# Shaping a minibinder against mouse acyl-coenzyme A thioesterase 10

The surface covered by this binder had two parts: a helical patch mixing glycines, hydrophobic side chains and arginines, and an adjoining stretch of strand bearing valines and aspartates. It belongs to the HotDog ACOT-type domain of mouse mitochondrial acyl-coenzyme A thioesterase 10.

Target sequence: EDTKLKSLDICHPQERNVFNRIFGGFLMRKAYELAWATACSFGGSRPYVVTVDDIMFQKPVEVGSLLFLSSQVCFTQGNYIQVRVHSEVFSLDSREHMTTNVFHFTFMSEKEV

The 63-residue minibinder faced this surface with its first and third helices.

Starting binder sequence: SAYERRMRRRSNRLLNHFIDELEEMAEDMGNREARALLRRARRAKDPQEKFELILQAIDKMMQ

Predicted structure:
Amino acid sequence: EDTKLKSLDICHPQERNVFNRIFGGFLMRKAYELAWATACSFGGSRPYVVTVDDIMFQKPVEVGSLLFLSSQVCFTQGNYIQVRVHSEVFSLDSREHMTTNVFHFTFMSEKEV
Amino acid sequence: SAYERRMRRRSNRLLNHFIDELEEMAEDMGNREARALLRRARRAKDPQEKFELILQAIDKMMQ
């Protein structure tokens, strides 16, 4: 079954004072929230995170960039739902569009899916 | 299964590495609340609790 959610965020100036160090945290939070919503929608019950895995593409991200996330169920077995979140940024200054991370979250659903 | 245990260990190592980076940042900022949350996250045995504590710490550091 094809369950996909997308989001668009702006990297706000308040992240600037810790930007290069905390951007990964900001991104992780947004990715998790989208993945949780995707797994919740797909499974029809509250999911609980079991594992996280991350592939990071090393490049700095400018303040004010646009963050695009897409989240999709990519594997299920029993009560487990694996969700992949693909992260891209568009830098307004450089006009570059690039992948920053691919996350895989494994959730356990209360119901078999 | 052995596979599930291996993936859980890999995930735990990744999260603890992430916690290490965040603790350094929290110390640099002087953010005691975030540091306390990260110490709790490192000790958490439940993956859901661990991840939620990490996210709470991030929220505190971004305020």

All structures and outcomes were computed rather than measured, with each effect judged by comparing predicted interfaces. Each mutant was made from the parent sequence, meaning the best design at that point. Target residues are labelled as such, and all others belong to the binder.

## 1. S11V

S11, in helix 1, rested against target T51 and hydrogen-bonded to the backbone of target V52. The predicted affinity of S11V came out far behind that of the parent sequence, so serine stayed. The mutant could not be placed reliably on the target. Valine has no hydroxyl and branches close to the backbone, and either feature may have hurt.

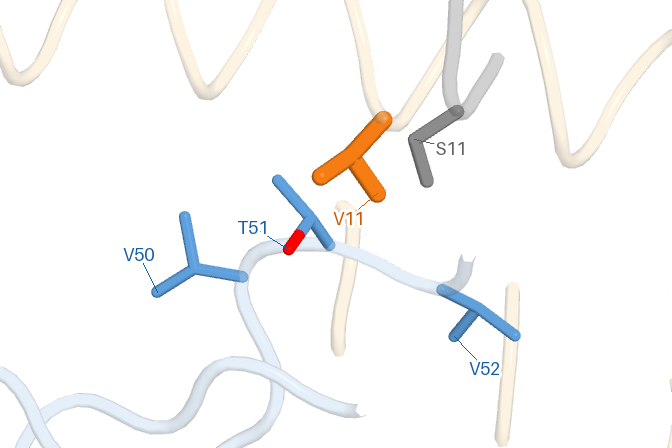
S11V beside target V50, T51 and V52, with the old side chain gray, the new one orange and target residues blue. Only one of the repeated predictions is pictured each time, with dashes for its possible hydrogen bonds; the discussion ignores those that don't recur across predictions.

## 2. E4D

E4, early in helix 1, only grazed target Y80. For E4D, modelled affinity was slightly higher, and the substitution was carried forward. The shorter aspartate made no consistent contact with the target, so the contacts did not explain this small gain.

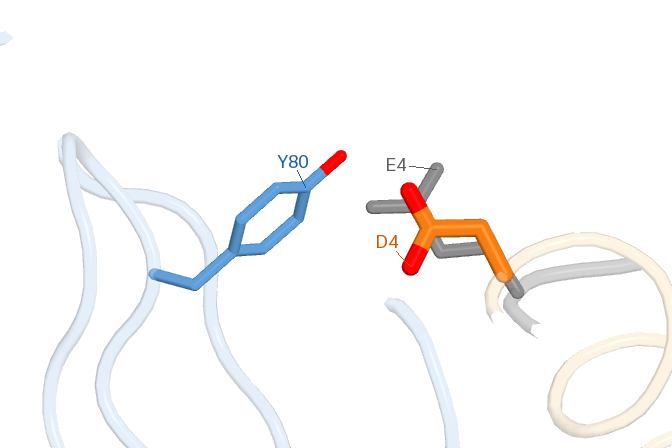
E4D near target Y80.

## 3. S11T/M25W/M62Y

S11 bonded to the target strand, M25 in helix 1 touched target R21, I22 and F57, and M62 in helix 3 touched target I22 and F26. Set against the parent sequence, this mutant was predicted to bind far more weakly and was dropped. No dependable binding arrangement emerged. Threonine's extra methyl or either large ring might have crowded the interface, but their effects could not be separated.

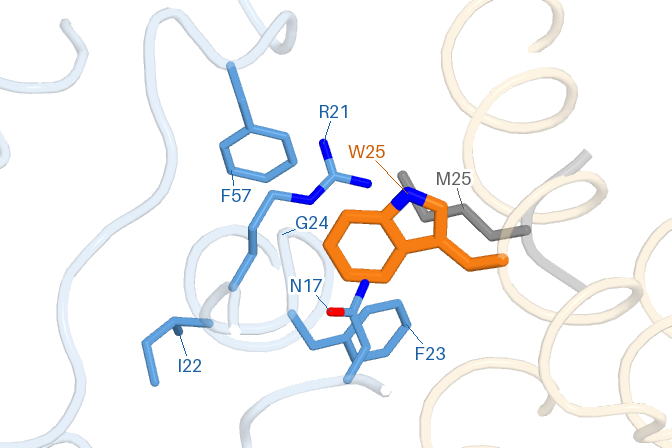
M25W among target R21, I22, F23 and F57.

## 4. S11F

Phenylalanine replaced the serine that met target T51 and V52. S11F compromised predicted affinity and was discarded. The binder's placement was again uncertain. A phenyl ring cannot supply serine's hydrogen bond, and it probably fitted poorly so close to the strand.

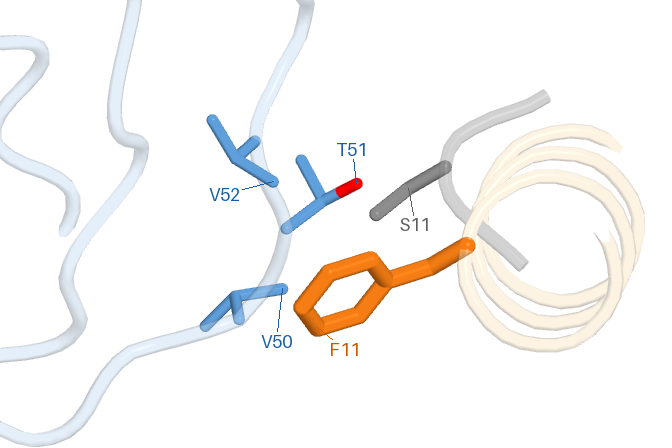
S11F beside target V50, T51 and V52.

## 5. R8Q/I58Q/M61I

R8 in helix 1 lay against target V50, while I58 and M61 in helix 3 met target G25 and I22, respectively. Given these substitutions, the mutant was expected to surpass the parent sequence in binding, and all three were kept.

The binder shifted. Q8 hydrogen-bonded to the backbone of target V50, Q58 bonded to target R29 and the backbone of target G25, and I61 had no stable partner. L14 gained contact with target V52 and D54, while D28 lost its salt bridge to target R21. Amides pairing with exposed backbone plausibly helped, although no substitution was tested alone.

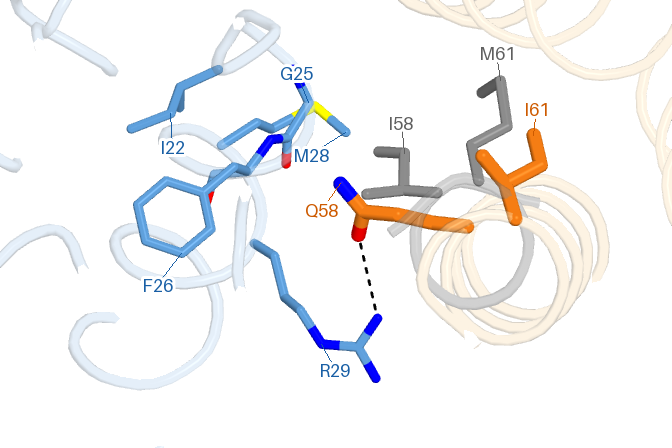
I58Q and M61I with target I22, G25, F26 and R29.

## 6. P47L

P47, in helix 3, sat against target V50. The computed affinity of P47L came out behind, and proline was retained. Leucine reached both target V50 and T51, but S11 lost its packing against target T51, as did F18 against target G24. The larger side chain may have nudged helix 1 out of position.

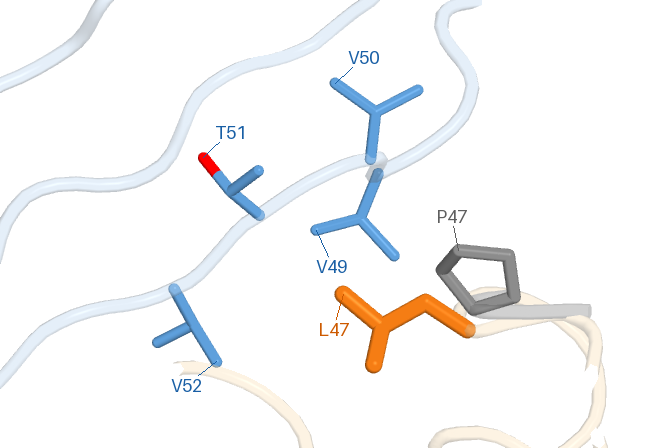
P47L with target V49, V50, T51 and V52.

## 7. S11Y/M25Q/I54L

In the parent sequence, S11 met target T51 and V52, M25 touched target F23, and I54 in helix 3 had no regular target partner. Predicted affinity was far lower for this mutant, which was set aside.

Y11 lay against target T51 and V52 without the hydrogen bond. Q25 contacted target N17 and F23 and bonded to the backbone of target V18, while L54 brushed target M28. Elsewhere, L15, P47 and Q48 lost interactions with the strand. Serine's replacement was a reasonable suspect, but this mutant did not isolate it.

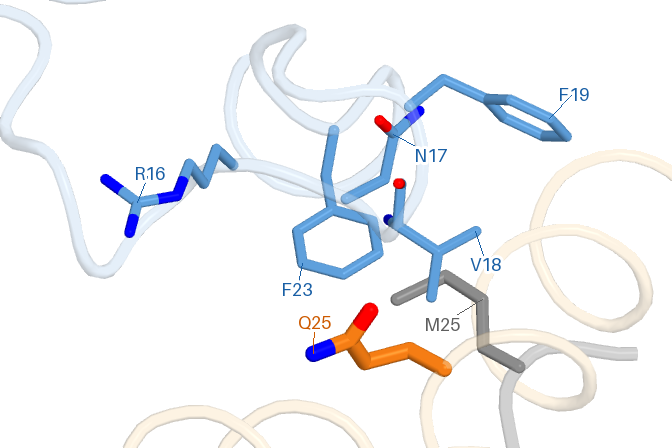
M25Q near target N17, V18 and F23.

## 8. F18I

F18, in helix 1, covered target G24, G25 and M28. F18I boosted modelled affinity and joined the parent sequence. Isoleucine touched the same residues, so the contacts alone gave no explanation. A compact hydrophobic group may sit more easily than a ring against the backbone that glycines leave exposed.

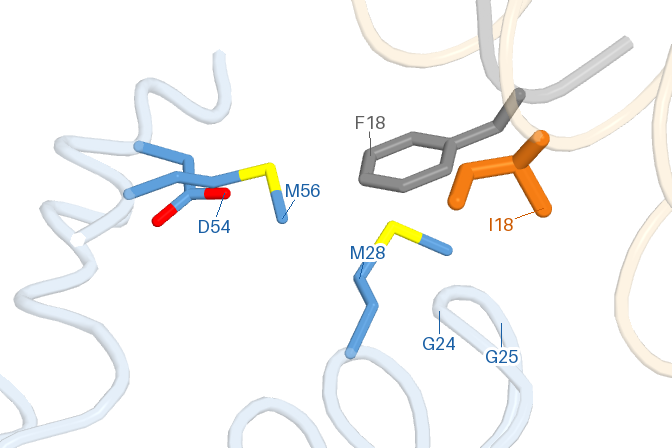
F18I with target G24, G25 and M28.

## 9. Q8L

Q8 now made only glancing contact with target V50 and T51. Q8L was expected to roughly equal the parent sequence in binding, and glutamine stayed. Leucine settled against target T51, and L22, M25 and Q58 gained contact with target F26. Additional contacts thus did not guarantee a better prediction.

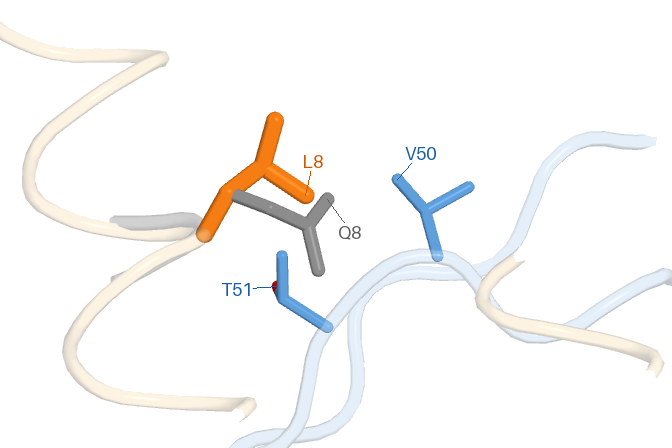
Q8L beside target V50 and T51.

## 10. Q8R/L15M/Q58I

Q8 skimmed the strand, L15 in helix 1 touched target M28 and V52, and Q58 hydrogen-bonded to target G25 and R29. This mutant came out behind in predicted affinity and was not kept.

R8 made only light contacts, and M15 scarcely reached target V52. I58 leaned on target F26 and R29 but could not form glutamine's hydrogen bonds. Either those missing bonds or looser packing at position 15 could have contributed.

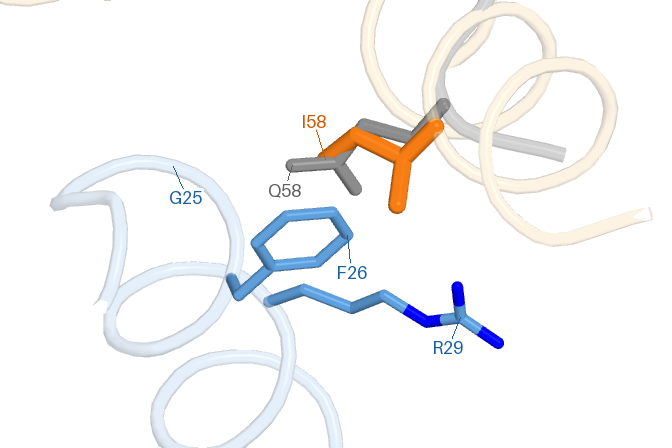
Q58I with target G25, F26 and R29.

## 11. D59Q

D59, in helix 3, formed a salt bridge with target R29. Computed affinity for D59Q was far lower, so aspartate remained. Glutamine still hydrogen-bonded to that arginine, but Q58 lost its own bond to it, and L15 left target V52. In this parent sequence, the charge pair may have steadied the surrounding contacts.

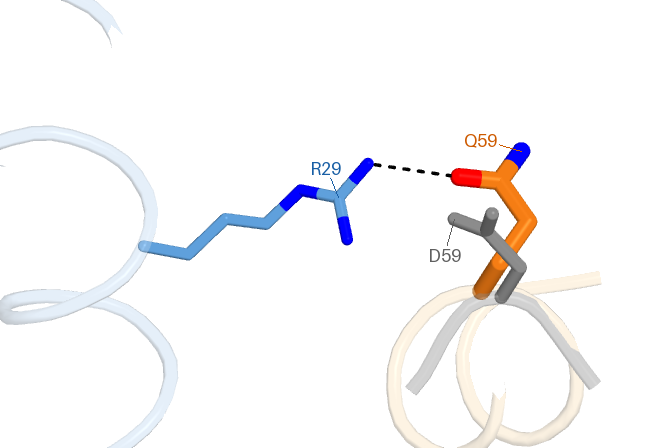
D59Q beside target R29.

## 12. L14K/F51M

L14 in helix 1 lay across target V52, D53 and D54, while F51 in helix 3 nestled among target M28, Y32, V49 and F105. Compared with the parent sequence, the mutant showed superior predicted binding, and both substitutions were carried forward.

K14 formed a salt bridge with target D54, M51 retained target M28 and Y32, and Q48 gained a hydrogen bond to target Y32. Lysine plausibly suited the acidic stretch, and flexible methionine may have eased the fit, but their contributions were not separated.

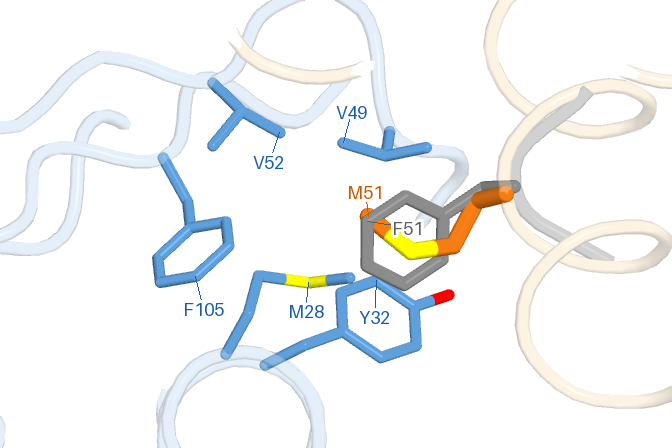
F51M with target M28, Y32, V49 and F105.

## 13. D59Q

In the updated parent sequence, D59 still paired with target R29. This time D59Q left predicted affinity about unchanged, and it was not adopted. Glutamine hardly touched the arginine, while S11, M51 and Q58 gained packing against target V52, V49 and I22, respectively. These gains may have offset the lost bridge and several lost hydrogen bonds. The substitution's cost apparently depended on the surrounding sequence.

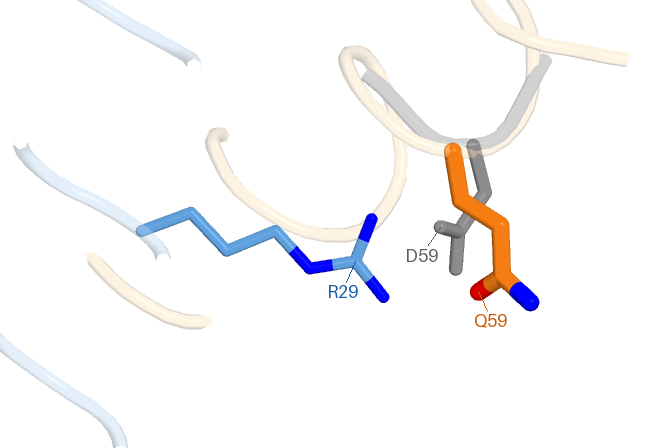
D59Q and target R29.

## 14. E21L

E21, in helix 1, made a salt bridge with target K59, a loop residue. E21L was expected to fall far short of the parent sequence in binding and was rejected. Leucine only brushed target R21 and G24, and Q48 lost its bond to target Y32. A new bridge from E24 to target R21 apparently could not make up for the losses.

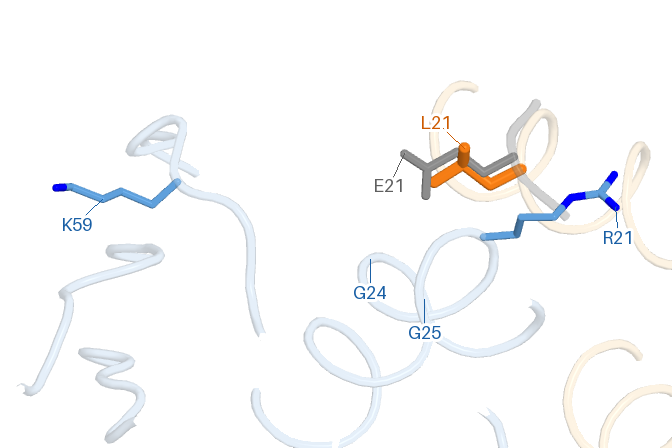
E21L with target R21, G24, G25 and K59.

## 15. Q8Y

Here Q8 hydrogen-bonded to the backbone of target V50. The modelled affinity of Q8Y came out about even, leaving the parent sequence in place. Tyrosine lay against target V50 and T51, suggesting that packing could stand in for the hydrogen bond.

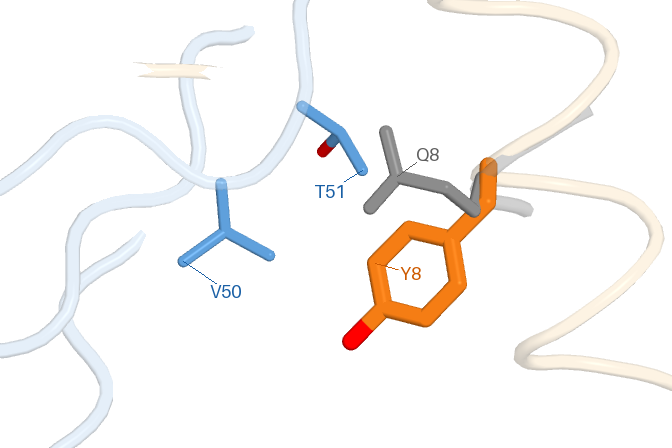
Q8Y beside target V50 and T51.

## 16. Q58D

Q58 bonded to target R29 and the backbone of target G25. Predicted affinity for Q58D was similar, and glutamine was retained. Aspartate formed salt bridges with target R21 and R29, but D28 lost its bridge to target R21, and M25 left target V18 and I22. The gains and losses probably cancelled.

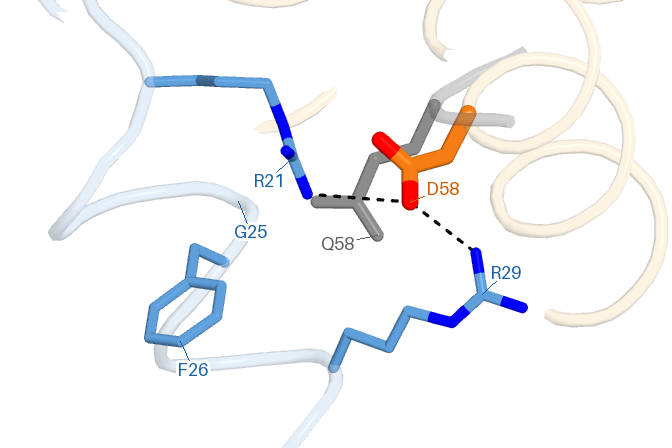
Q58D with target R21, G25, F26 and R29.

## What this target wants from a binder

The best design overall came from mutant 12 and carried E4D/R8Q/L14K/F18I/F51M/I58Q/M61I. It was predicted to bind far better than the starting design, with a confidently modelled interface.

Final binder sequence: SAYDRRMQRRSNRKLNHIIDELEEMAEDMGNREARALLRRARRAKDPQEKMELILQAQDKIMQ

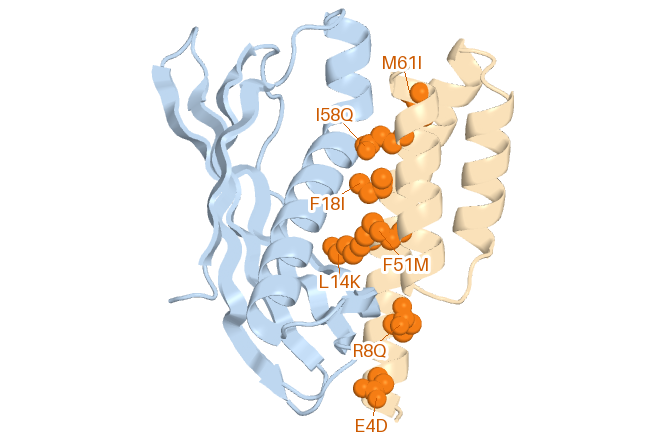
The final complex, with the target pale blue, the binder pale orange and side chains that differ from the start as orange spheres.

Along the target strand, the predictions favored backbone hydrogen bonds from S11 and Q48, packing from L15 and P47, and positive side chains at binder positions 10 and 14 opposite target D53 and D54. Over the helical patch, they favored isoleucine over phenylalanine at position 18, with M25, M51, L55 and M62 supplying further hydrophobic contact. Acidic E21, D28 and D59 paired with target K59, R21 and R29, respectively. Position 58 accepted glutamine or aspartate, and position 8 tolerated glutamine, leucine or tyrosine.

The predictions argued against leucine at binder positions 21 and 47, and against assuming that the charge of D59 was dispensable. Most consistently, they favored keeping the small serine at position 11, since every mutant that replaced it fared worse.